# A nanobody against secondary thiamine-phosphate synthase

The target is a secondary thiamine-phosphate synthase enzyme from Euryarchaeota.

Target sequence: MEIEIKTNKRVELIDMTDKAQKIVDIDSGVLIAFCTHTTAGVYINENESGLREDVLTVLDQLVPQQSYRHNRIDNNADSHLKAILVGNSAVIPVENGRLQLGTWQRLFFCEFDGPRQRTLCFKVIPC

Starting nanobody, numbered sequentially along the chain: QVQLQESGGGLVQAGGSLRLSCAASGNLSSFYLTGWYRQAPGKERELVAGIDNDGYTYYADSVKGRFTISRDNAKNTVYLQMNSLKPEDTAVYYCAVIEDDPDSPGRKKYYWGQGTQVTVSS

Modelled complex:
Amino acid sequence: MEIEIKTNKRVELIDMTDKAQKIVDIDSGVLIAFCTHTTAGVYINENESGLREDVLTVLDQLVPQQSYRHNRIDNNADSHLKAILVGNSAVIPVENGRLQLGTWQRLFFCEFDGPRQRTLCFKVIPC
Amino acid sequence: QVQLQESGGGLVQAGGSLRLSCAASGNLSSFYLTGWYRQAPGKERELVAGIDNDGYTYYADSVKGRFTISRDNAKNTVYLQMNSLKPEDTAVYYCAVIEDDPDSPGRKKYYWGQGTQVTVSS
């Protein structure tokens, strides 16, 4: 199952938790979220505005603007590196038809090279 | 209660296109998920494409890039544009709306259309 996402900014964090819950059609098992884009990623953490800003600030510190070799092809090496640091997948247990997230856990889709039409892929595995 | 009326099914050759329509008696944008399911003979009914109350679109992997779901809120109608059709797309296609069941938290309540046959000949 795939969810299409239209991003509107170069850098954008989108809470996809409720969208992921909509595709869960099993009572018990696992949901896998997988980002198929090299300039976007996923993570699970708190949806608090200060924390979201801190995530972006720390990523900017870890991936400073400079003359990266990939910029010879596309001017987006920073976007690729941030996507690598964040990661491209999340795994969430399912019980009673619900994602077994902690109270403060949300699934984020991270855009680093928008605006774009993006896809977030999901696999739902009964077990 | 929601009533759903499907149209646009039929016989088409492989590589062809069809457009399915589903008219609803209620406001489609208020539902948790509105979409199209299909059931081939001897198989379980599967979600093919959906559109949620926020306008996000959902697709089965088998139809990615070939099928497009859209909604016209003014007409309370959801559409499925099916391009590059294959014999394996042959099924009865059902329009569905889905809401949270207010009487059973964590459960979904489904409203189904009658189904429309899509047959893709090789």
């Amino acid at each position: 199952m795939e969810i299409e996402i239209k991003t509107n900014k170069r850098v954008e964090l989108i809470d996809m938790t409720d969208k992921a819950q909509k595709i869960v059609d099993i009572d018990s098992g696992v949901l896998i979220a997988f980002c198929t884009h090299t300039t976007a990623g996923v993570y699970i953490n708190e949806n608090e505005s200060g924390l979201r800003e801190d995530v972006l600030t720390v990523l900017d510190q870890l991936v400073p603007q400079q003359s990266y070799r990939h910029n010879r092809i596309d001017n987006n090496a920073d976007s690729h590196l941030k996507a690598i640091l964040v990661g491209n997948s999340a795994v969430i247990p399912v019980e009673n038809g619900r994602l077994q997230l902690g109270t403060w856990q949300r699934l984020f889709f991270c855009e680093f090279d928008g605006p774009r039409q993006r896809t977030l892929c999901f696999k739902v595995i009964p077990c | 209660q929601v009533q759903l009326q499907e149209s646009g099914g039929g016989l088409v050759q492989a590589g062809g296109s069809l457009r399915l329509s589903c008219a609803a008696s209620g406001n489609l944008s208020s539902f948790y998920l509105t979409g199209w399911y299909r059931q081939a003979p001897g198989k379980e009914r599967e979600l093919v494409a959906g559109i949620d109350n926020d306008g996000y679109t959902y697709y089965a992997d088998s139809v990615k890039g070939r099928f497009t779901i859209s909604r016209d809120n003014a007409k309370n109608t959801v559409y499925l544009q099916m391009n590059s059709l294959k014999p394996e797309d042959t099924a009865v296609y059902y329009c569905a709306v889905i809401e949270d069941d207010p009487d059973s938290p964590g459960r979904k309540k489904y409203y189904w259309g009658q189904g429309t046959q899509v047959t893709v000949s090789s």

Every structure and binding outcome here comes from a computed prediction of the interface, not from measurement.

## CDR2 and the target's helix and strand

The first variant changes the nanobody's D to E at position 52, N to P at 53 and T to Y at 57. D52 forms salt bridges with target K19 and K22, N53 hydrogen-bonds to K22, and T57 bonds to target E4, partly backbone to backbone. Following these mutations, the complex is predicted to be far less stable, with no reliable binding geometry. Proline may distort the loop, but its effect cannot be separated from the others.

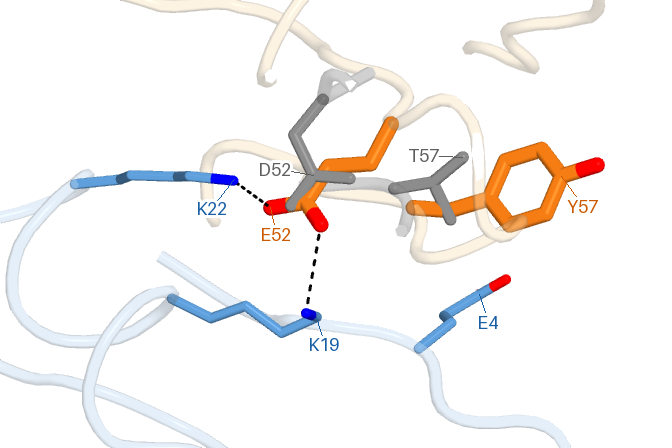
Mutations D to E at 52 and T to Y at 57 near target E4, K19 and K22, with old side chains gray, new ones orange and target residues blue. In every panel, a dashed line is a polar contact in that particular model; the text follows the consensus of the predictions, so the two can differ.

The starting design remains the baseline, the best so far. Next come Y to T at position 56 and Y to E at 58. Y56 lies against target I3, I5, M16 and K19, and Y58 against I3, K22 and I23. This variant is predicted to bind much worse and finds no dependable placement. Smaller polar side chains probably cover this largely nonpolar patch poorly.

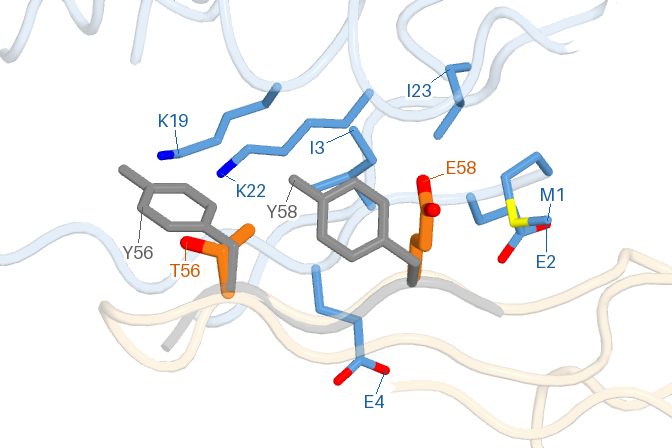
Mutations Y to T at 56 and Y to E at 58, overlaid on the baseline pose near target I3, K19, K22 and I23.

Another variant combines T to I at position 57, opposite target E4, with K to G at 108, where the CDR3 lysine hydrogen-bonds to the backbone of target K22 and V24. The computed effect is strongly unfavorable, and the binding mode becomes uncertain. Glycine cannot supply those side-chain bonds and may loosen the loop, though neither mutation is tested alone.

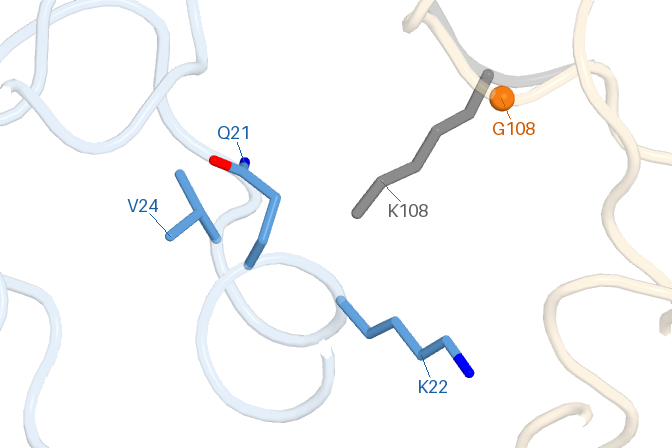
Mutation K to G at 108, overlaid on the baseline pose near target Q21, K22 and V24.

Two acids are then lengthened: D to E at position 52, which pairs with target K19 and K22, and D to E at 54, which pairs with K19. The modelled complex is much less stable and has no well-defined arrangement. Since both charges survive, the fit of at least one side chain seems to matter.

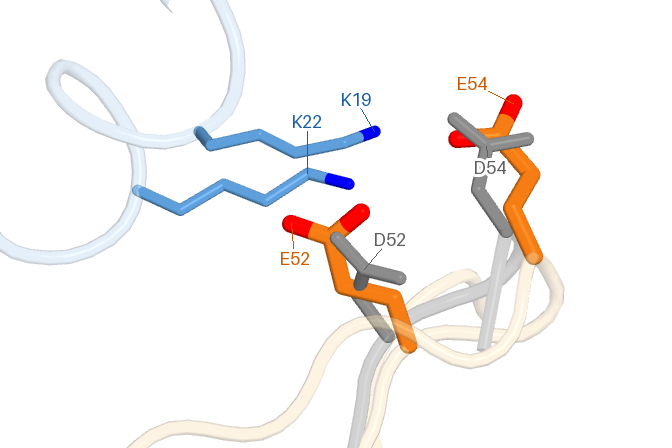
Mutations D to E at 52 and 54, overlaid on the baseline pose near target K19 and K22.

The next variant carries N to E at position 53, D to E at 54 and Y to R at 59. N53 and D54 engage target K22 and K19 respectively, while Y59 rests against target E4 and shares a backbone hydrogen bond with E2. It is predicted to bind better and becomes the baseline. E53 gains a salt bridge to K22, E54 keeps the one to K19, and R59 adds one to E4 while preserving the backbone bond. Charge complementarity plausibly explains the joint gain. With E54 accommodated here, suspicion for the preceding loss falls on position 52.

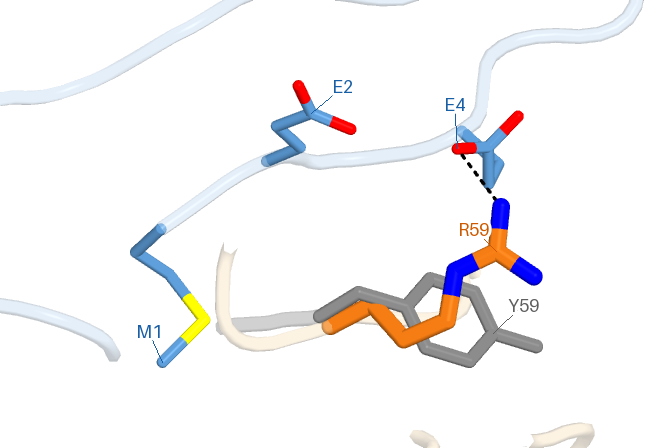
Mutation Y to R at 59 beside target M1, E2 and E4.

## CDR2 and its flanking loops

On this baseline, T to S at position 57 accompanies R to S at 107. T57 now holds target E4 only through the backbone, and R107 in CDR3 forms a salt bridge with target D27. The predicted effect is roughly neutral, so the baseline stands. S57 keeps the backbone bond and touches E4, S107 has no lasting contact, and neighboring K108 loses its bonds to target K22 and V24. These CDR3 contacts appear dispensable here, unless serine at 57 compensates.

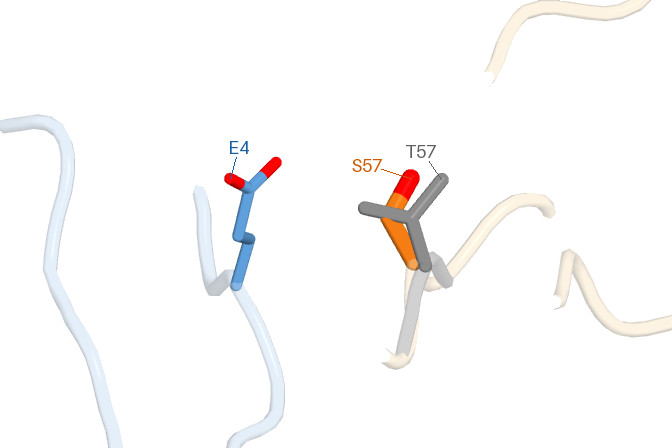
Mutation T to S at 57 beside target E4.

Three charges are replaced next: D to Y at position 52, E to Y at 54 and R to L at 59. They currently pair with target K22, K19 and E4, respectively. The complex is expected to be far less stable, and no convincing docking emerges. Uncharged side chains cannot maintain these salt bridges, a likely cause of the loss.

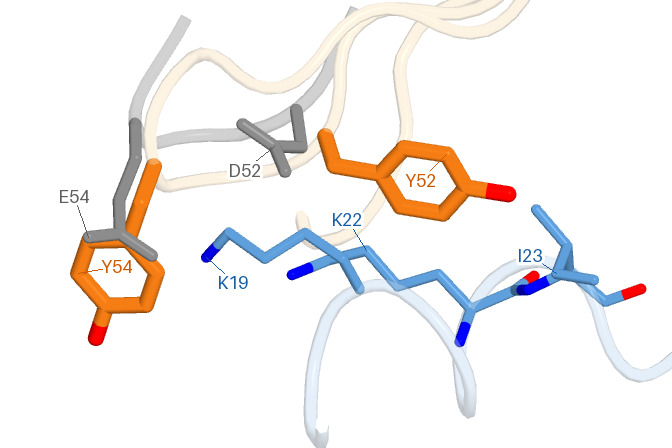
Mutations D to Y at 52 and E to Y at 54, overlaid on the baseline pose near target K19, K22 and I23.

A further variant has L to K at position 33, D to F at 52 and G to I at 106. L33 in CDR1 has no persistent target contact, D52 pairs with target K22, and G106 only grazes target R98. Predicted binding is much worse, with the nanobody's placement unresolved. Removing an acid and adding a base may suit the target's lysines poorly, although added bulk could also contribute.

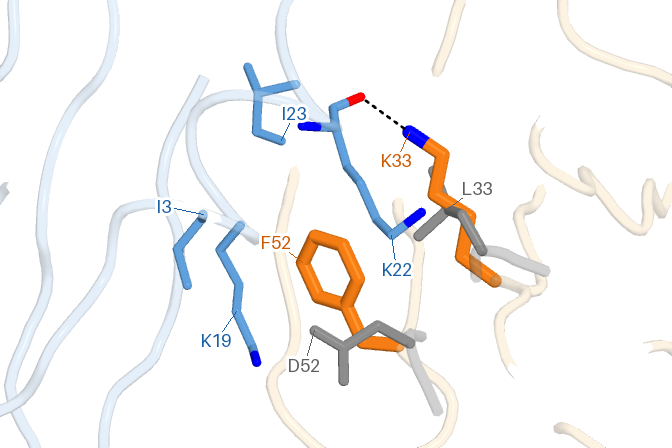
Mutations D to F at 52 and L to K at 33 near target I3, K19, K22 and I23.

Mutations E to L at position 53 and R to Y at 107 alter the partners of target K22 and D27. The prediction is unfavorable. L53 makes no steady contact, Y107 offers D27 a hydrogen bond in place of the salt bridge, and the nanobody's D52 sits less snugly against K22. Because the earlier variant lacking R107 held level, losing the acid at 53 is the likelier cause.

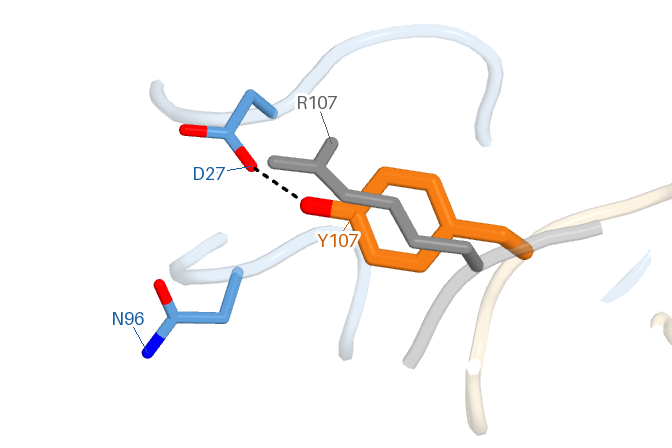
Mutation R to Y at 107 beside target D27 and N96.

## The edge of the target's strand

The next pair is T to I at position 57 and R to K at 59. Their backbones bond to target E4 and E2 respectively, and R59 also forms a salt bridge with E4. The computed complex is more stable, and this variant becomes the baseline. Both backbone bonds persist, K59 retains the salt bridge, and I57 nestles against E4. That packing may help, though the two mutations share the credit. Isoleucine's acceptance here also points toward glycine at 108 as the earlier liability.

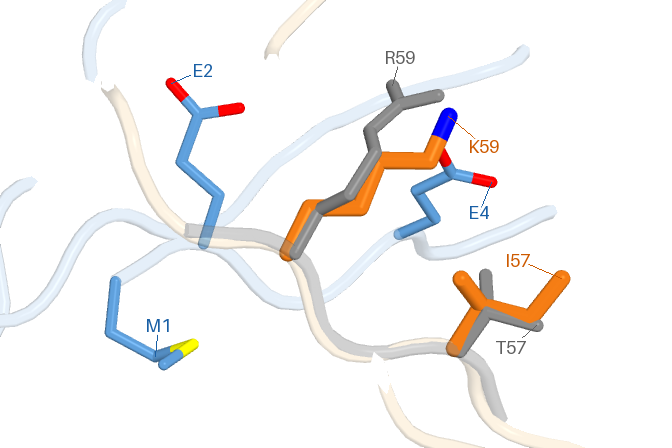
Mutations T to I at 57 and R to K at 59 beside target M1, E2 and E4.

## The nonpolar patch and the lysines beside it

Y to D at position 58 is combined with K to R at 108. Y58 now contacts target I3, K19, K22 and I23, while K108 bonds to the backbone of K22 and V24. The variant is predicted to bind far worse, and its orientation on the target is unclear. A short acid probably cannot replace the ring against two isoleucines, though arginine may add to the loss.

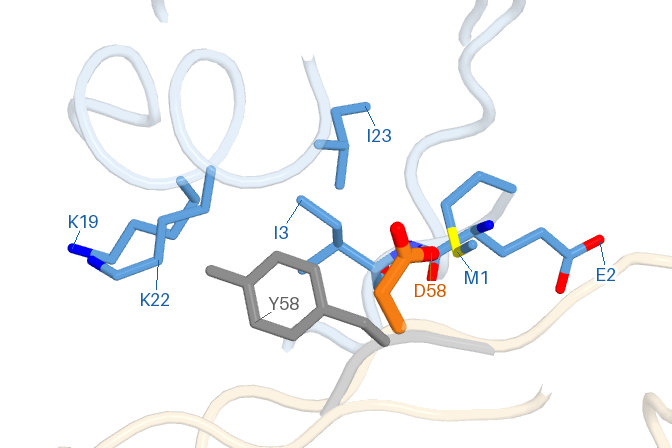
Mutation Y to D at 58, overlaid on the baseline pose near target I3, K19, K22 and I23.

The following variant makes Y to Q at position 32, E to D at 53 and Y to M at 58. Y32 leans on target K22, E53 pairs with it, and Y58 covers the patch around target I3 and I23. The modelled effect is strongly unfavorable. Q32 scarcely reaches K22, D53 keeps its salt bridge, and M58 retains I3, K22 and I23 but loses K19. The nanobody's D52 gains a salt bridge to K19, and E54 settles against that lysine. The contacts do not fully explain so large a drop, but the broad aromatic surfaces may be hard to replace.

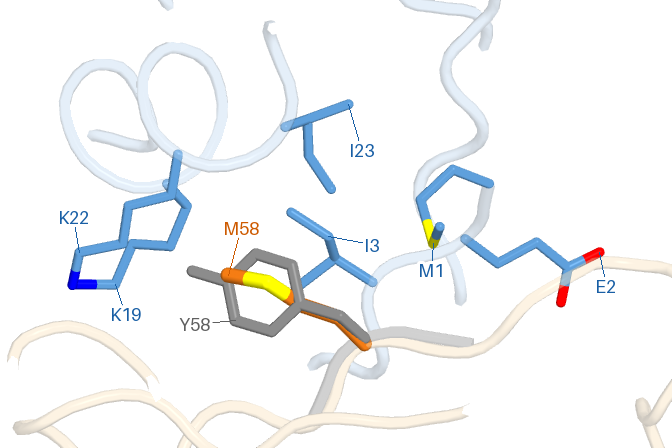
Mutation Y to M at 58 near target I3, K19, K22 and I23.

D to Q at position 52, the partner of target K22, comes with P to W at 105, which has no regular target contact. The complex is predicted to be much less stable and lacks a trustworthy geometry. Glutamine is longer and uncharged, so it may serve K22 poorly, while tryptophan could also reshape CDR3.

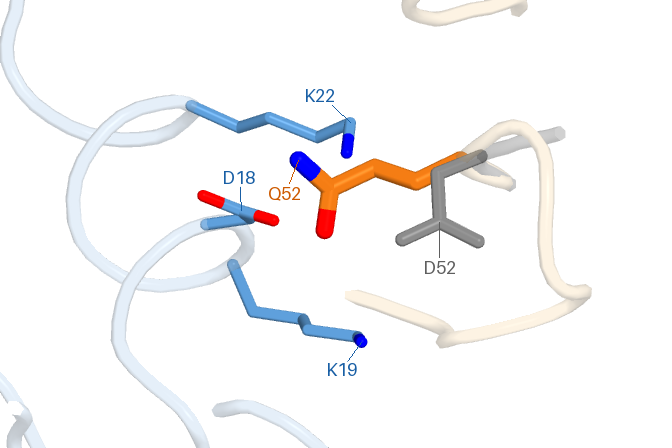
Mutation D to Q at 52, overlaid on the baseline pose near target D18, K19 and K22.

Another variant pairs D to Y at position 52 with R to I at 107. D52 bridges to target K22, while R107 bridges to target D27 and touches N96. It is expected to bind far worse, with no clear binding mode. Every replacement of D52 has accompanied a large predicted loss, suggesting a need for a short acid, although none is tested alone.

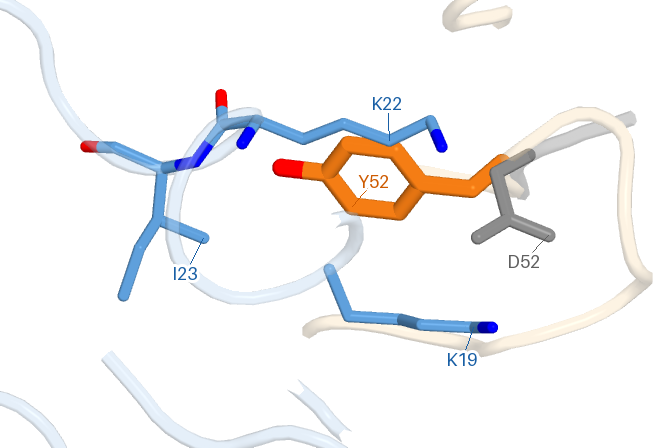
Mutation D to Y at 52, overlaid on the baseline pose near target K19, K22 and I23.

Y to R at position 58 is joined by K to R at 59. Y58 covers target I3, K19, K22 and I23, and K59 engages target E2 and E4. The prediction is strongly unfavorable, leaving the docking undetermined. Since R59 belonged to an earlier baseline, R58 is the likelier cause: it removes the ring and brings positive charge near two target lysines.

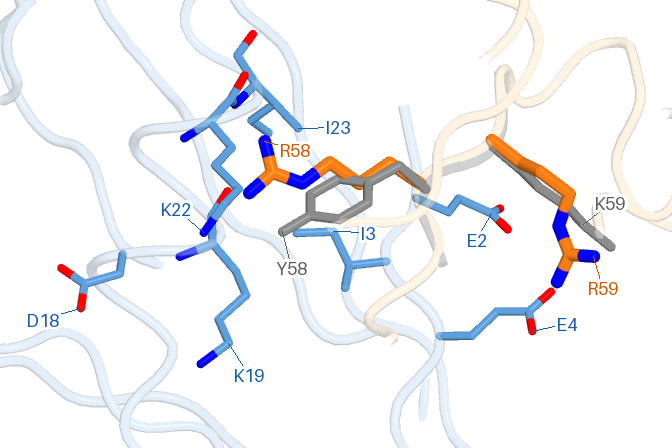
Mutations Y to R at 58 and K to R at 59, overlaid on the baseline pose near target I3, E4, K19, K22 and I23.

## What the target asks of a binder

The best design carries N to E at position 53, D to E at 54, T to I at 57 and Y to K at 59. It is predicted to bind far better than the start, with moderate confidence in the modelled interface.

Final sequence: QVQLQESGGGLVQAGGSLRLSCAASGNLSSFYLTGWYRQAPGKERELVAGIDEEGYIYKADSVKGRFTISRDNAKNTVYLQMNSLKPEDTAVYYCAVIEDDPDSPGRKKYYWGQGTQVTVSS

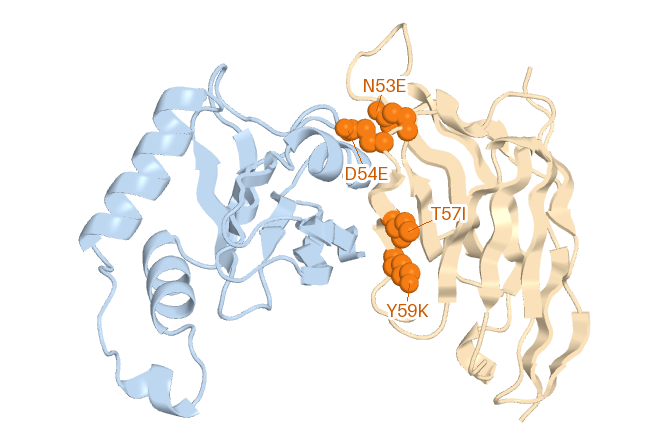
The final complex, with the target pale blue, the nanobody pale orange and side chains that differ from the start as orange spheres.

The predictions favor an interface carried by CDR2, with each assignment inferred from combined mutations. Target K19 and K22 call for acids: a short aspartate at nanobody position 52 and glutamates at 53 and 54. The patch around target I3, M16 and I23 suits tyrosines at 56 and 58. Along the target's strand, the models favor backbone pairing at 57 and 59, with isoleucine at 57 and a base at 59, lysine in the best design, to meet E4.

At the margins, the nanobody's Y32 and K108 seem worth keeping, as do framework L47, D61 and K64, which meet target M1, E2 and K123 but remain untested. Position 107 appears more permissive. Above all, the predictions argue against lengthening or neutralizing D52, stripping the acids that face the lysines, or replacing Y58 with a charged or flexible side chain.